Refining a minibinder against a cobalamin-dependent protein

The starting design is an 88-residue minibinder that rests its first and fourth helices against a cobalamin-dependent protein.

Target sequence: MRRGLRTSRRPAAAGGLDVVLATIASDSHTWNLIFLELLLREWGHRVVNLGPCVPDALLRGECQARRPDLVVISTVNGHGADEGARLARTLRAAPGLGTVPLVIGGKLGTGQEDPLVSARNLVDAGFSAVFGHDNGGMARFRRFVDRVGAGARC

Starting binder: MSESSFSLRRVKLLFLERLEKFIEKERPEMSKEEYEAMMEFVKKLQEAVRKGESISRKEYERMRRKLSKFFEKQGLSELFEFVLDLFN

Predicted complex (target, then binder):
């Protein structure tokens, strides 16, 4: 079906975003995802929560099929820096996913890594933003999501 | 009209409702003492959120001691760390 001015008058659910939420393939935690799903929905967004242990190829296919406005990765098992970089490269190489806003947050490393180096490496791999475990991350995340929404309305 | 206080308080209460439903679903896997301690903990967190307060670290650690075997068995130690960060 062609996208056109004549048919796409669907109300943008009060300006909400379509969000895909997932964790990395090695991470089986679920409660961080439950919290983020509730938070994003409270902020007015539509969320598809893919759950724990999401393989890179599955995330890619879901993002290609759904064409979300935002992809959120939350991981707390300490492997986020390494596996996140691999995930980002996979998504950015896929048709249609080169520019979708993509973020990662949580407990990304084991505490031996320099957090600034890890964040830089994740951005270089293709993340639009990185949100660590520290204080202030929630407010920075909210502002990022708000900016995505503002850009989607331009 | 702080969006942080409105949204976060409501989200915390919704999260605790999900946790309460989880406890009820897992009730057959719990001793009576474990179930009662979990439900007491959830209700204390709900009360603290409604009053705009946090629970003390002593109270959190008391509940951790009561529930340690269950949480180790269920792989939920990180849930307690997440809850501590979220509600303090």

The site is a largely nonpolar helical surface. Binder residues L8, V11, L14, F15 and R18 cover the target's I34, F35, L38 and L39, with F82 and L86 also reaching F35. Binder F15, L19, F22 and L79 gather around target W31, and binder R10 forms a salt bridge with target E42. All the structures and effects described here come from computational prediction, not measurement.

The first step modifies the binder through S7R and V11A, and its predicted affinity rises. Serine only grazed the target, whereas arginine lies against target E42 and W43 and pairs with E42's negative charge. Alanine keeps only target L39 among valine's neighbors, but binder L14 now reaches E42, and binder E3 forms a salt bridge with target R142. A smaller residue at 11 may let the helix settle, though neither mutation can be credited alone. Both carry forward in the running best.

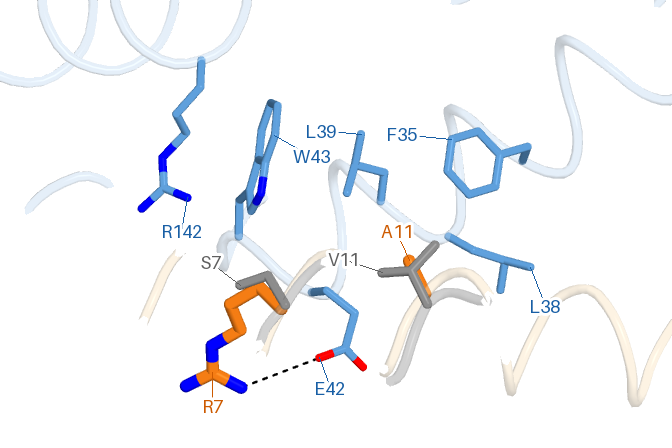
S7R and V11A near target F35, L38, L39, E42, W43 and R142, with old side chains gray, new ones orange and target residues blue. Here and below, any dashes link polar atoms that lie close in one sampled model; the text goes by what most predictions agree on, which may be fewer bonds.

Next come R7L and L79M, with no effect on affinity expected. Leucine gives up the salt bridge but still touches target W43, methionine takes over the contact with target W31, and binder D85 meets target H133. The arginine's salt bridge therefore seems dispensable in this setting. The running best stays unchanged.

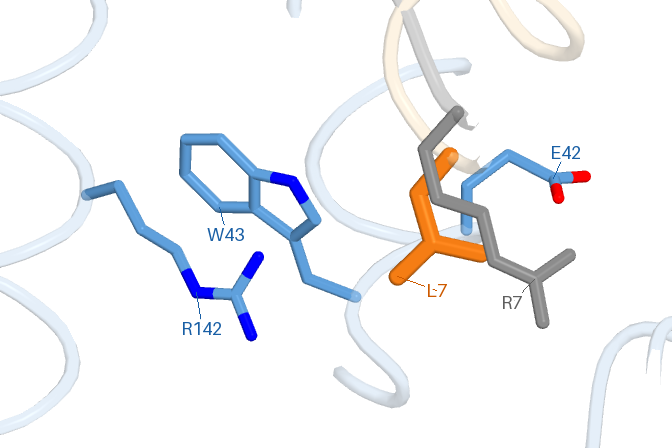
R7L beside target E42, W43 and R142.

In this model, R7K with F15M appears to leave the binder much worse at binding. Lysine hydrogen-bonds to the backbone of target E42 instead of forming a salt bridge, and sits near the like-charged target R142, which loses its pairing with binder E3. Methionine misses target I34, and binder F22 leaves target W31. Repulsion and the loss of an aromatic ring could both contribute.

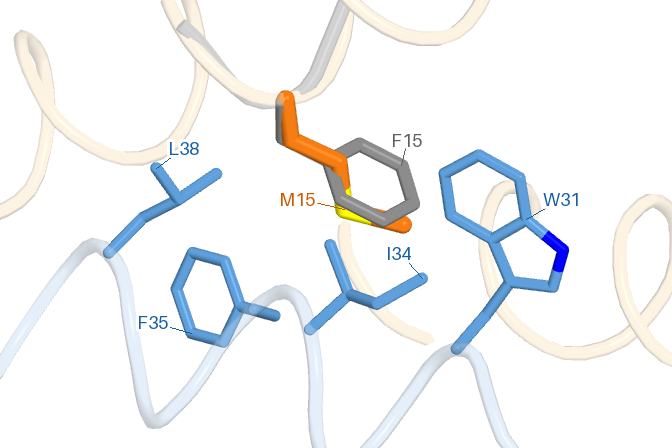
F15M among target W31, I34, F35 and L38.

The predicted effect of F15L and R18Y on binding is strongly detrimental. Leucine keeps target W31 and F35 but trades I34 for L38, while tyrosine retains I34 and adds W31. Little contact seems lost, so the cause is unclear, although leucine may fit between the target's aromatic rings less well than a flat phenylalanine.

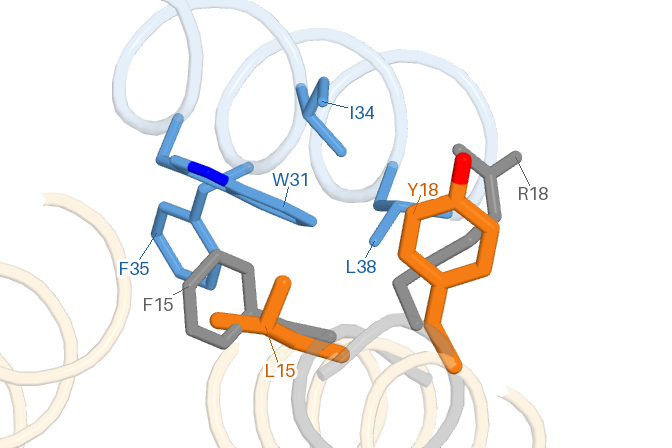
F15L and R18Y against target W31, I34, F35 and L38.

Computationally, the binder carrying L14F and F82H binds far less favorably than the running best. It adopts a different pose, in which position 14, formerly against target L38 and E42, has no stable partner. Position 82 leaves target W31, N32 and F35 for L39 and M138. Either extra bulk at 14 or a more polar ring at 82 might unseat the binder.

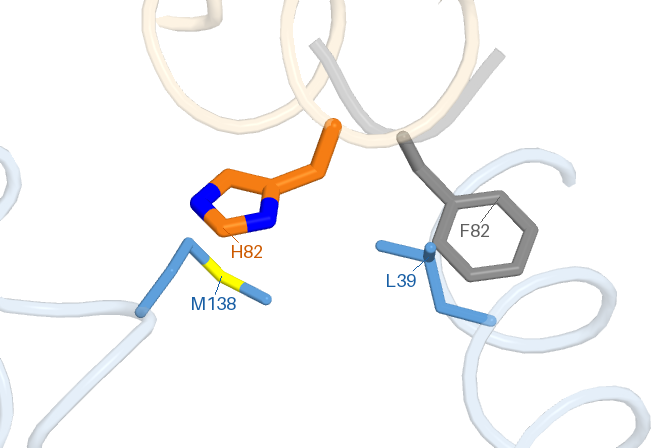
F82H near target L39 and M138, with the old binder superimposed on the new pose.

The modelled consequence of E3Y and F15L is greatly weakened binding. Uncharged tyrosine cannot sustain the salt bridge to target R142 and finds no lasting contact. Leucine again exchanges target I34 for L38. Its recurrence casts suspicion on F15L, but the lost charge pair could matter too.

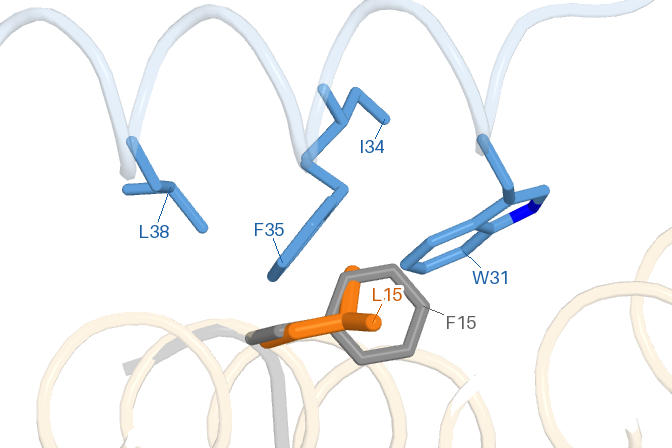
F15L with target W31, I34, F35 and L38.

When the binder is modified through F15L and F22H, its predicted affinity falls. Leucine loses target I34, and histidine does not hold the contact with target W31. New interactions, including a salt bridge from binder D85 to target K107, apparently fail to compensate.

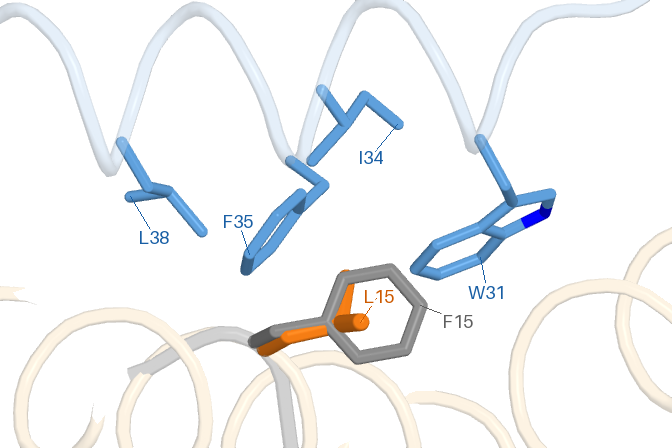
F15L facing target W31, I34, F35 and L38.

For A11L and K12I, the expected effect on affinity is highly detrimental. Position 12 only brushes target F35, before and after. Leucine at 11 reaches target F35, L38 and E42 as well as L39, but the pose shifts, separating binder E3 from target R142 and binder R7 from target W43. A larger side chain can gain neighbors while, plausibly, wedging the rest of its helix away.

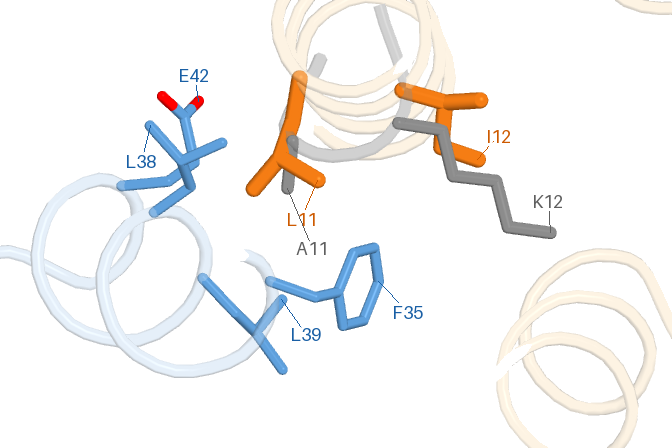
A11L and K12I opposite target F35, L38, L39 and E42.

L19F with F82Y appears to leave the modelled binder far worse at binding. Position 19 goes from skimming target W31 to resting against W31 and F35, but in a different pose. Tyrosine abandons the site F82 occupied, lying against target L39 and M138 and hydrogen-bonding to the backbone of A139. Both mutations add bulk, which the original arrangement may not accommodate.

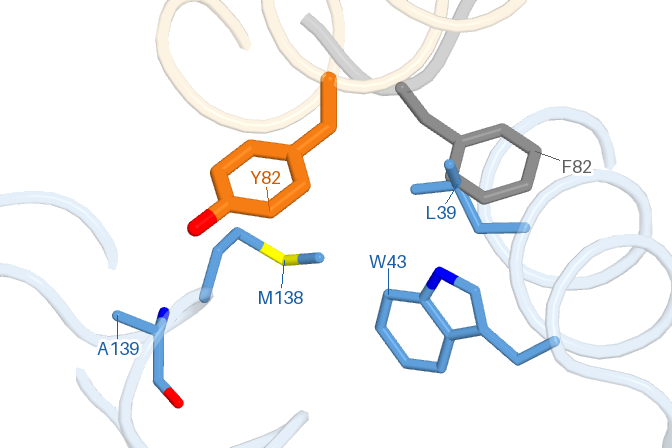
F82Y near target L39, W43, M138 and A139, with the old binder superimposed on the new pose.

The computed effect of A11S and F82A on binding is unfavorable. The pose changes again: serine has no consistent partner, and alanine at 82 meets target L39 instead of W31, N32 and F35. Removing the large ring probably takes away an anchor, and a hydroxyl at 11 may suit the nonpolar surface poorly.

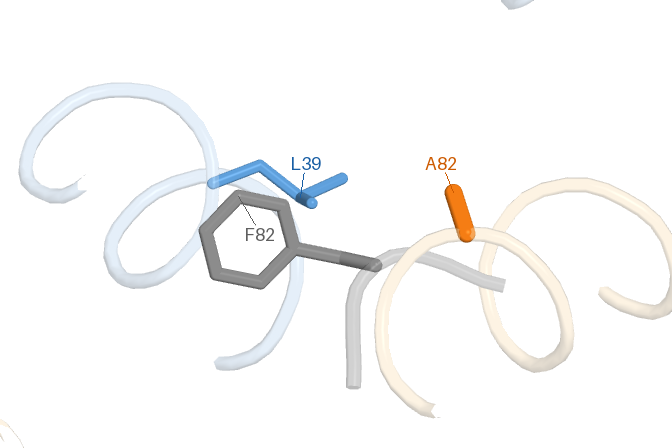
F82A beside target L39, with the old binder superimposed on the new pose.

With L14F and F15M, the binder is predicted to compare very unfavorably with the running best. The original pair spanned target W31, I34, F35, L38 and E42. The variant cannot be placed reliably on the target, so its contacts offer no explanation.

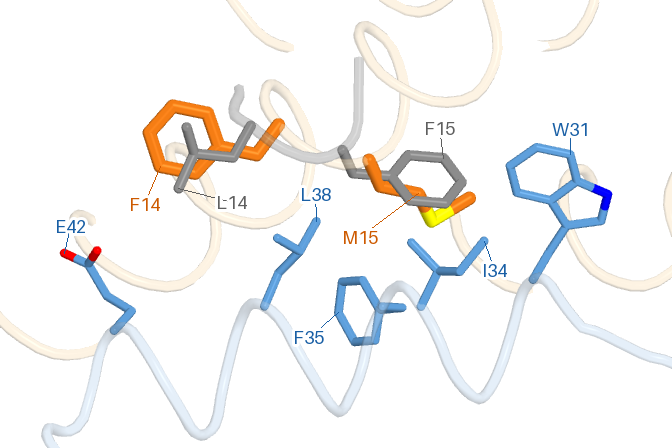
L14F and F15M with target W31, I34, F35, L38 and E42.

The predicted consequence of L79D and L86Y is much weaker binding. Aspartate stays by target W31, reaches H29 and hydrogen-bonds to the backbone of T30 and W31, while position 86 moves from target F35 to H133 and M138. The pose shifts, parting binder E3 from target R142 and binder L14 from target L38. The new hydrogen bonds may not repay the disturbed packing and the cost of stripping water from a charge.

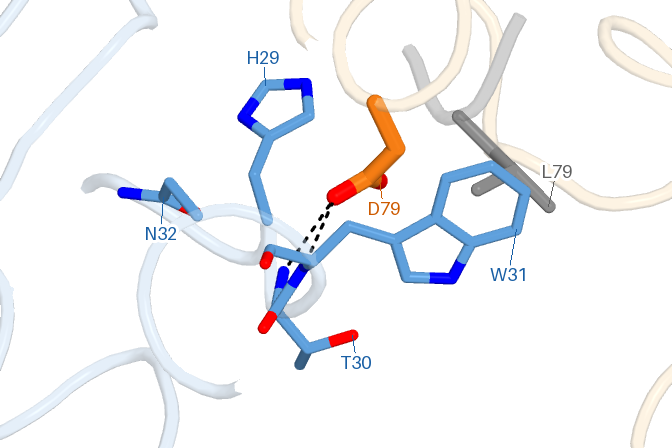
L79D beside target H29, T30, W31 and N32.

Through F15L and F82N, the binder loses both central phenylalanines, and its predicted affinity falls. In a different pose, leucine touches target E37 and L38, and asparagine touches L39 and M138. Neither remains with target W31 or F35, suggesting that the original rings help set the binder's orientation.

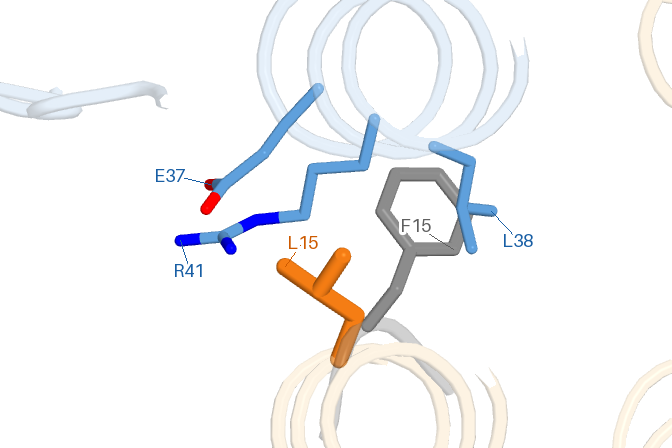
F15L near target E37, L38 and R41, with the old binder superimposed on the new pose.

For R7F and F82S, the expected effect on affinity is severely detrimental. Phenylalanine at 7 keeps target E42 and W43 as neighbors, without the salt bridge. Serine at 82 scarcely reaches target W31 and N32 and loses F35. Since R7L also removed that bridge without an evident penalty, the missing ring at 82 is the likelier cause.

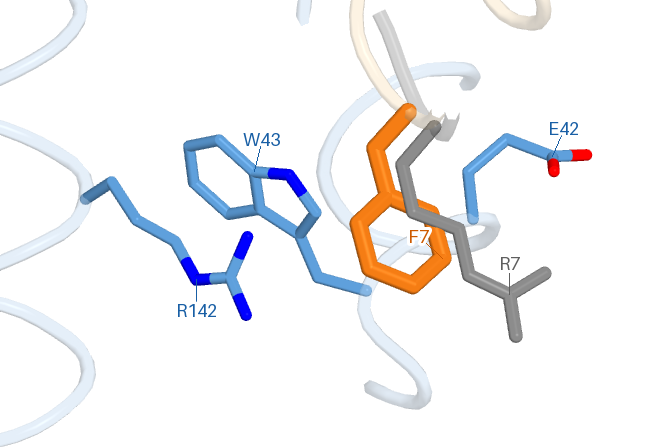
R7F beside target E42, W43 and R142.

In this model, R7L with A11I appears to leave the binder much worse at binding. Leucine retains target E42 but loses the salt bridge and W43. Isoleucine adds target F35 and E42 to its contact with L39, while binder E3 loses target R142, as it did with A11L. Because R7L was tolerated alongside L79M, crowding at 11 is the more plausible explanation.

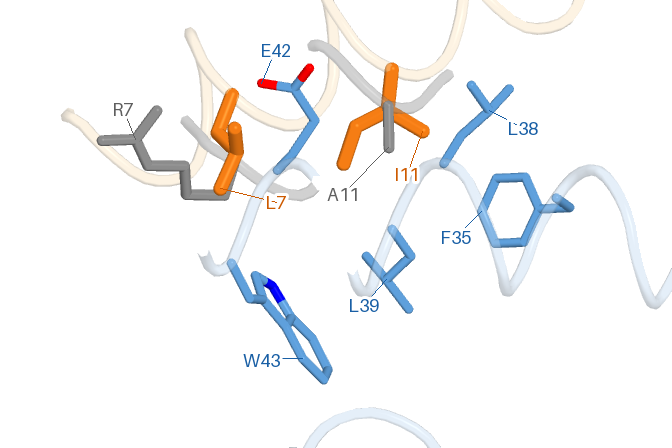
R7L and A11I along target F35, L38, L39, E42 and W43.

The predicted effect of L19V and F22H on binding is favorable. Valine rests against target W31, which leucine only skimmed, and histidine this time maintains its W31 contact. Binder F15 adds target L38, and binder E78 hydrogen-bonds to the backbone of target T30. The shorter valine may let these neighbors settle around the tryptophan, although the two mutations' contributions cannot be separated. Both are kept.

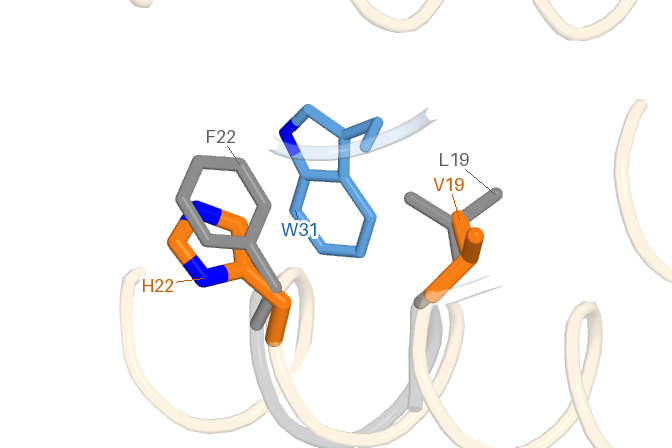
L19V and F22H around target W31.

The best design overall carries S7R, V11A, L19V and F22H. It is predicted to bind better than the starting design, with a confidently modelled interface.

Final binder: MSESSFRLRRAKLLFLERVEKHIEKERPEMSKEEYEAMMEFVKKLQEAVRKGESISRKEYERMRRKLSKFFEKQGLSELFEFVLDLFN

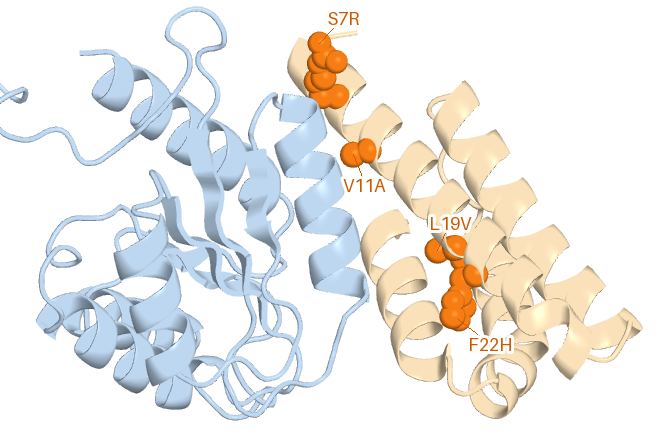
The whole final complex, with the target pale blue, the binder pale orange and side chains that differ from the start as orange spheres.

For this target, the predictions favor phenylalanines at binder positions 15 and 82 against target W31 and F35, supported by leucines at 14 and 86 and a nonpolar residue at 79. They favor a small alanine at 11, facing target L39, and the V19 and H22 pair beside target W31. Around this core, binder R7 and R10 pair with target E42, E3 with target R142 and D85 with target K107, though position 7 can apparently accept leucine. Since mutations always came in pairs, these preferences remain inferences. The predictions argue against replacing either central phenylalanine, enlarging positions 11 or 14, or gaining local contacts at the price of displacing the binder.